Side-chain swaps in a minibinder against a bacterial DUF1579 domain-containing protein

A strand tyrosine, offering both an aromatic ring and a hydroxyl group, marks the site on this bacterial DUF1579 domain-containing protein. Tryptophans and small polar residues lie nearby. The binder has 68 residues in three helices. Every structure is computed, as is every judgment of whether a swap strengthens, weakens or preserves binding; nothing is measured.

Target sequence: MLSFVSTAQNGSTDYEPSKDFPFGKVNPEAPKQLKDFAPLIGICDCKSETRNQDKSWAEPVNMIWKWKYIMNGLAVQDETLKEDGRHSGSIRQYSQDSARWYVHYYSSASISTTLSTWEGNKKGNDIVLYREQKAPNGMDGFYRLTFSNISDQGFNWIGEWVTRDESFSYPTWKIACIKRKK

Starting binder: NSEDMRKASEFLQEAFKAVAAGNVTPEEKEEFKARAGEFISIGAKQQDLNAQYLVAMSFLLGDELDAL

Each mutant is made from, and compared with, the best binder so far, called the template. Swapped residues always belong to the binder.

The mutant with aspartate in place of Leu12 looks like a large step backward in predicted binding. This first-helix leucine has no steady target contact, and the mutant cannot be placed reliably. A charge here may disturb the binder's own hydrophobic packing.

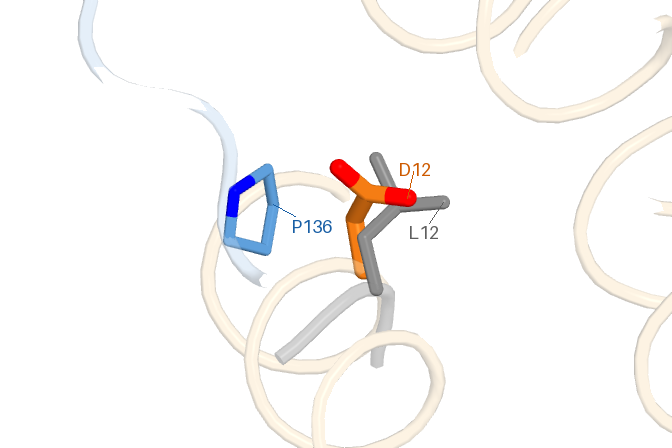
Aspartate (orange) in place of Leu12 (gray), overlaid on the template's pose, with target Pro136 in blue. Only one of the repeated predictions is pictured each time, with dashes for its possible hydrogen bonds; the text goes by what most predictions agree on, which may be fewer bonds.

Arginine in place of Gln47 with glutamate in place of Asp48 is predicted to lower affinity sharply. In the template, these loop residues hydrogen-bond to the target, Gln47 to Ser48 and Asp48 to Tyr105, Ser107 and Ser110. No dependable complex emerges, perhaps because longer side chains overshoot those partners.

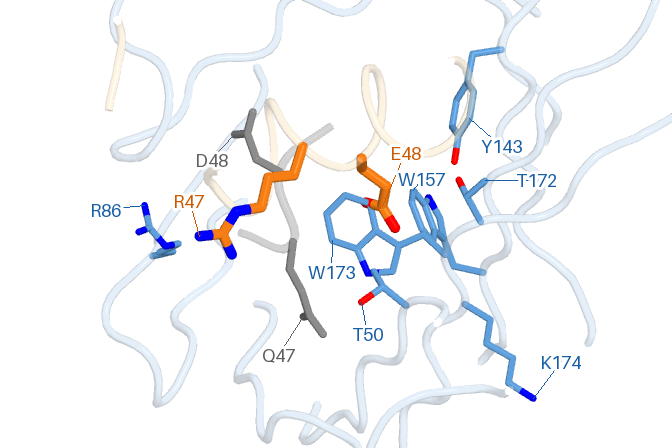
Arg47 and Glu48 overlaid on the template's pose, with target Thr50, Arg86 and Trp173.

With tryptophan in place of Phe59, modelled binding stays about the same. The larger third-helix ring still rests against target Arg51, Lys55 and Tyr170 and adds Thr172, while contacts elsewhere come and go. The template keeps phenylalanine.

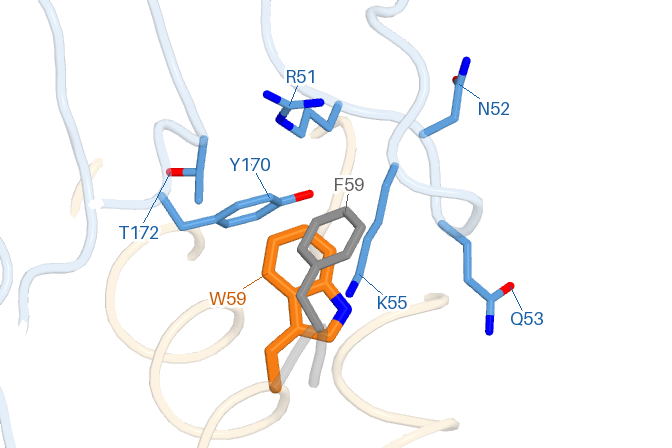
Tryptophan in place of Phe59, with target Arg51, Lys55, Tyr170 and Thr172.

For serine in place of Ala44, the computed verdict is a gain. Alanine, in the second helix, hydrogen-bonds through its backbone to target Thr50. Serine bonds to the backbone of target Arg51, so its hydroxyl plausibly supplies an anchor that a methyl group cannot. This mutant becomes the template.

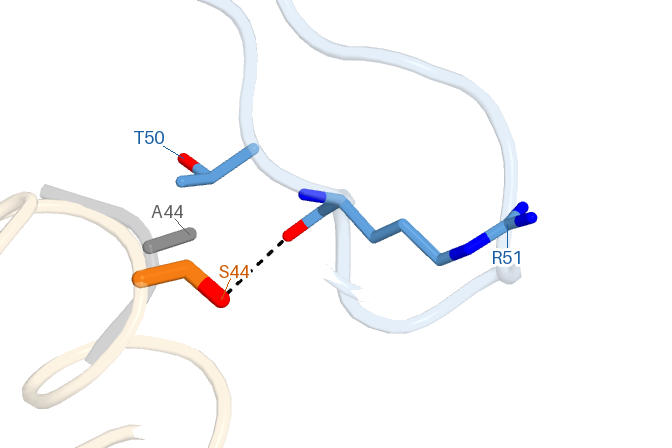
Serine in place of Ala44, with target Thr50 and Arg51.

For glycine in place of Gln47, proline in place of Leu49 and histidine in place of Gln52, the predicted outcome is a large loss. The template's Leu49 starts the third helix, nestled among target Tyr105, Trp118, Leu145, Trp157 and Trp173, and its backbone bonds to Tyr105. Proline lacks both leucine's reach and its amide hydrogen, but with three swaps and no reliable structure the cause stays open.

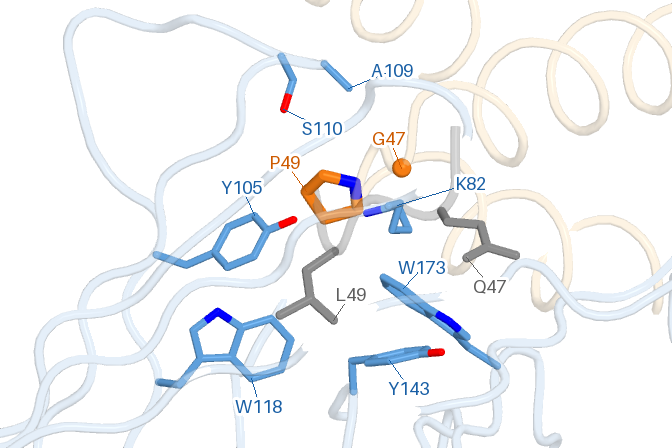
Gly47 and Pro49 overlaid on the template's pose, with target Lys82, Tyr105 and Trp118.

The mutant with serine in place of Lys45, aspartate in place of Gln47 and proline in place of Leu49 looks like a major setback in predicted binding. Its placement is uncertain. Shortening Gln47 may forfeit bonds to target Ser48, compounding the loss of leucine.

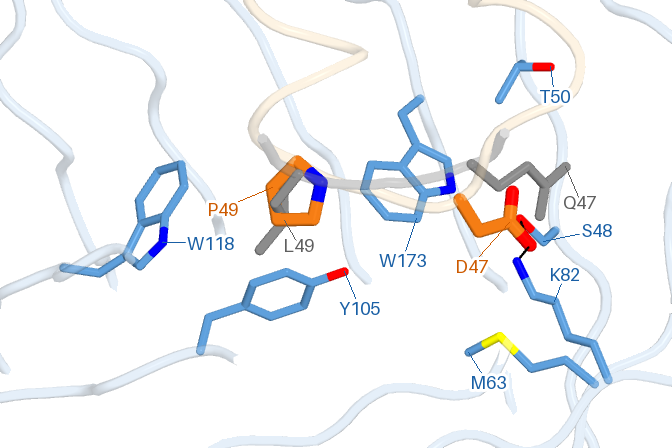
Asp47 and Pro49, with target Ser48, Lys82, Tyr105 and Trp173.

Methionine in place of Ile40, phenylalanine in place of Lys45 and tyrosine in place of Phe59 are together computed to lower affinity greatly. In the template, Ile40 leans on target Gln53, Phe59 meets target Tyr170, and Lys45 has no steady partner. The mutant yields no trustworthy contacts to explain the loss.

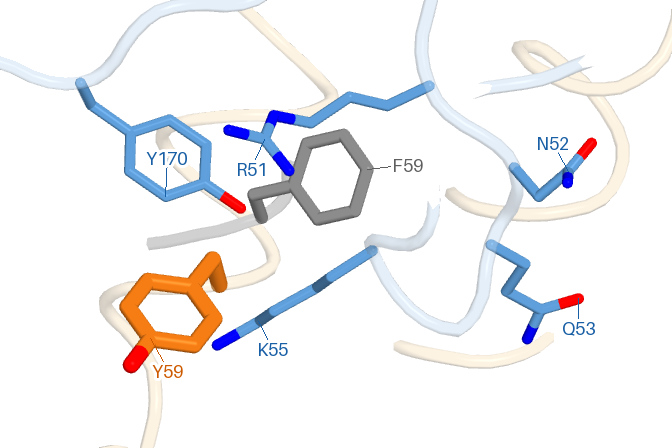
Tyr59 overlaid on the template's pose, with target Arg51, Lys55 and Tyr170.

With glutamate in place of Gln46, methionine in place of Gln52 and arginine in place of Gly62, binding is expected to improve. In the third helix, Met52 trades a hydrogen bond to target Thr172 for packing against Tyr143, Thr172 and Trp173, largely aromatic surroundings that suit a flexible nonpolar chain. Arg62 reaches the backbone of target Gln53, where glycine had no lasting contact, while Glu46 only grazes target Arg86, on which glutamine rested. No swap can be credited alone, and all three enter the template.

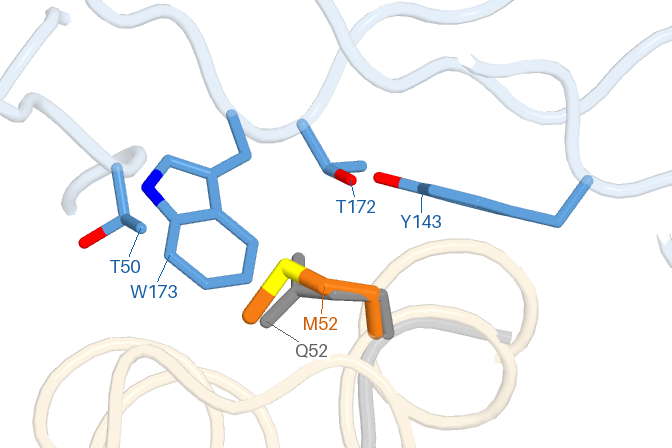
Methionine in place of Gln52, with target Tyr143, Thr172 and Trp173.

For alanine in place of Ser44, histidine in place of Gln47 and glutamine in place of Met52, the computed verdict is a loss. Histidine keeps a bond to target Ser48, but the two reversions give up the bond to target Arg51 and the packing against Tyr143, which may account for the decline.

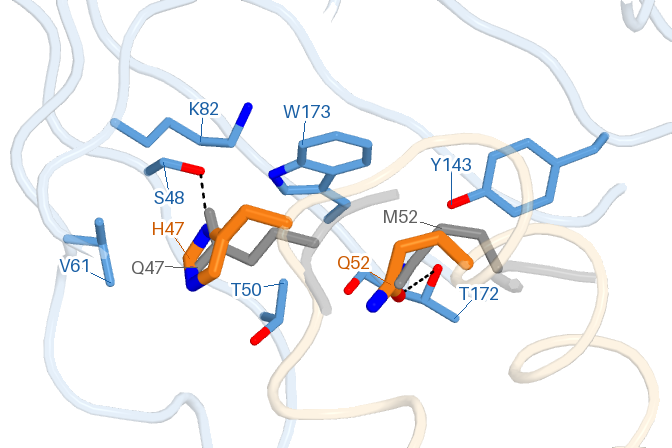
His47 and Gln52, with target Ser48, Lys82, Tyr143 and Trp173.

For asparagine in place of Asp48, glycine in place of Met57 and lysine in place of Arg62, the prediction is a steep loss of affinity. No convincing arrangement results. Asparagine may accept bonds from the target's three hydroxyls less well, and glycine removes a side chain covering target Ala135, Pro136 and Trp161.

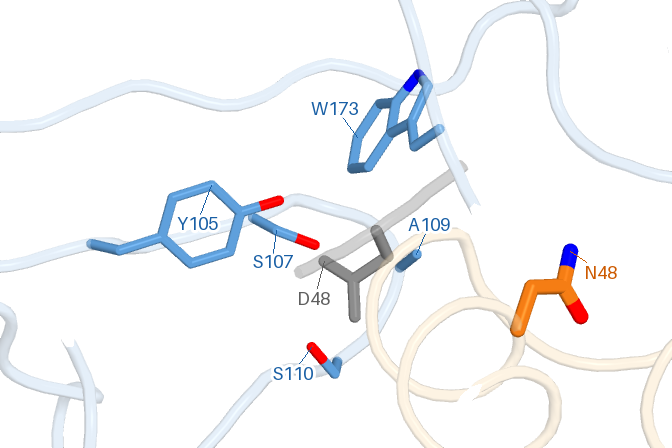
Asn48 overlaid on the template's pose, with target Tyr105, Ser107 and Ser110.

The mutant with methionine in place of Gln13, proline in place of Asp48 and glutamine in place of Leu49 looks far weaker in the prediction. Position 13 still just brushes target Pro136. Proline loses all the aspartate's hydrogen bonds, and Gln49 retains only target Tyr105 and Trp118, suggesting that a polar amide suits this hydrophobic pocket poorly.

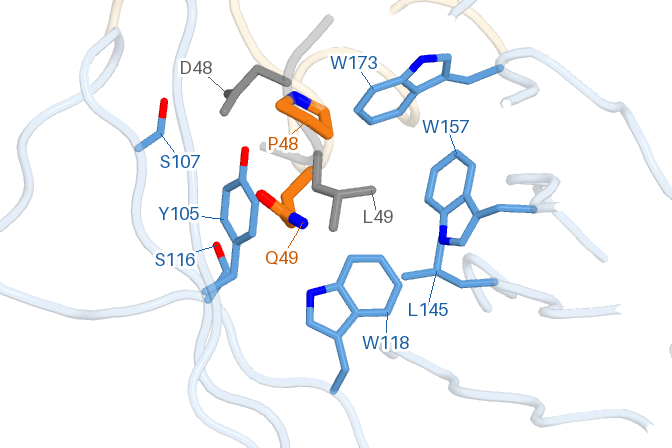
Pro48 and Gln49, with target Tyr105, Trp118, Leu145 and Trp157.

Asparagine in place of Ser41 with tyrosine in place of Asn50 is predicted to reduce affinity severely. The template's Ser41 bonds to target Gln53, and its Asn50 to target Ser110 and Ser116. A bulky ring may not fit by those serines, though the mutant's position is unresolved.

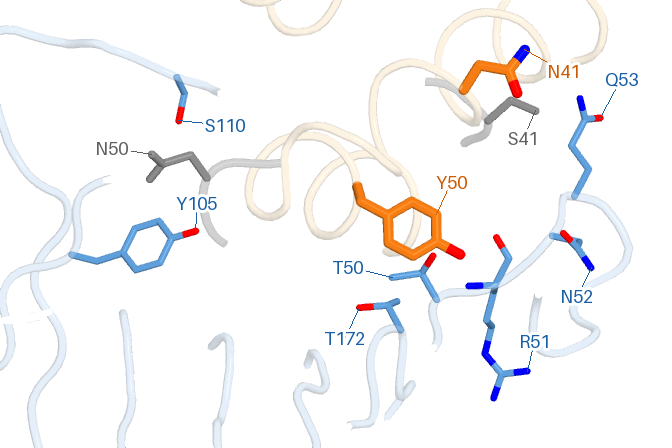
Asn41 and Tyr50 overlaid on the template's pose, with target Gln53, Tyr105 and Ser110.

With methionine in place of Glu46, aspartate in place of Gln47 and proline in place of Leu49, modelled binding deteriorates greatly. Met46 only skims the target. Asp47 forms a salt bridge with target Lys82 but abandons Ser48, and Pro49 no longer reaches target Leu145 or Trp157. The new charge pair apparently cannot make up the difference.

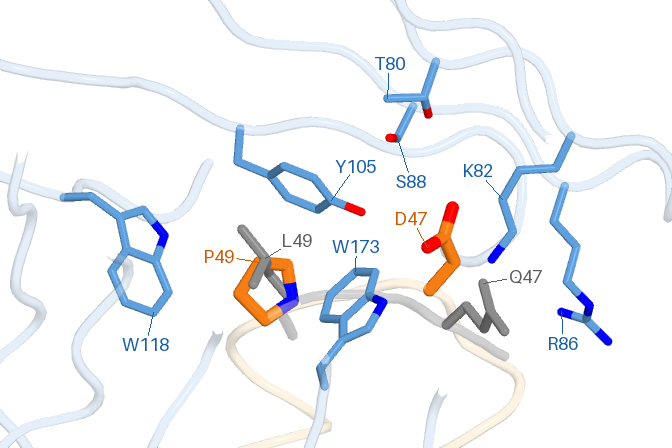
Asp47 and Pro49, with target Lys82, Tyr105, Trp118 and Trp173.

For aspartate in place of Lys45, the computed verdict is a heavy loss. The lysine, late in the second helix, has only glancing contact with target Asp84 and Arg86, and the mutant has no credible placement. Contacts explain little here, although removing a positive charge near Asp84 could matter.

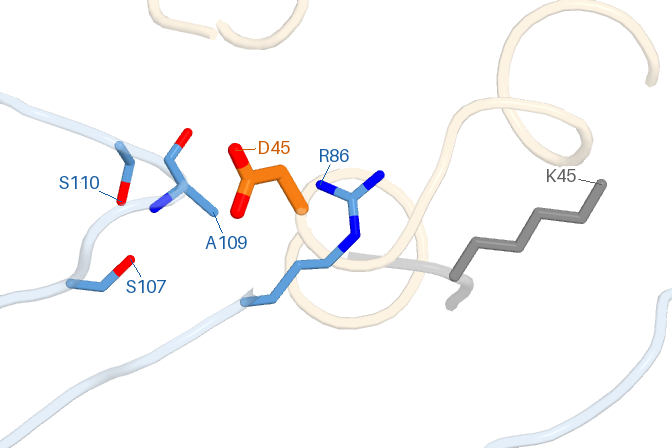
Asp45 overlaid on the template's pose, with target Arg86, Ser107 and Ala109.

For tyrosine in place of Phe32 and aspartate in place of Ser41, the predicted outcome is a gain of affinity. Neither ring at position 32 steadily engages the target. Further along the second helix, Asp41 keeps serine's bond to target Gln53, adds one to its backbone and packs against it. That closer grip is a plausible cause, but the swaps are not tested separately. Both are kept.

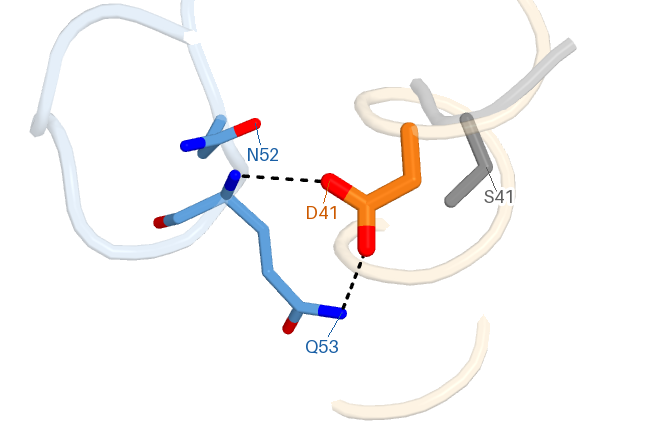
Aspartate in place of Ser41, with target Asn52 and Gln53.

This last template is the best design overall, with a confidently modelled interface and predicted binding far better than at the start. It carries Tyr32, Asp41, Ser44, Glu46, Met52 and Arg62.

Final binder: NSEDMRKASEFLQEAFKAVAAGNVTPEEKEEYKARAGEFIDIGSKEQDLNAMYLVAMSFLLRDELDAL

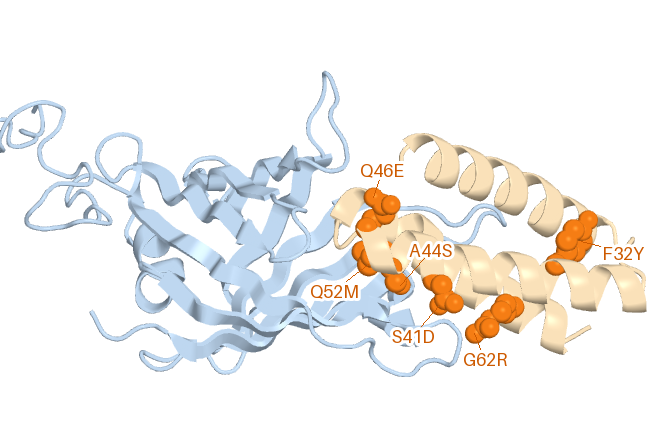
The final complex, with the target pale blue, the binder pale orange and changed side chains as orange spheres.

The predictions favor a binder anchored by positions 47 to 50: glutamine reaching target Ser48, aspartate meeting the hydroxyls of Tyr105, Ser107 and Ser110, leucine filling the aromatic pocket, and asparagine bonding to Ser110 and Ser116. These positions change only in combined swaps, so their individual roles are inferred. Around them, the favored binder has a small hydroxyl at 44 for the backbone of target Arg51, methionine at 52 against target Tyr143 and Trp173, and aspartate at 41 and arginine at 62 to hold target Gln53. Either phenylalanine or tryptophan serves at 59. The predictions disfavor proline or glutamine at 49, replacement of Asp48, bulk at 50, and aspartate at 12 or 45, even though those last two positions have little direct contact with the target.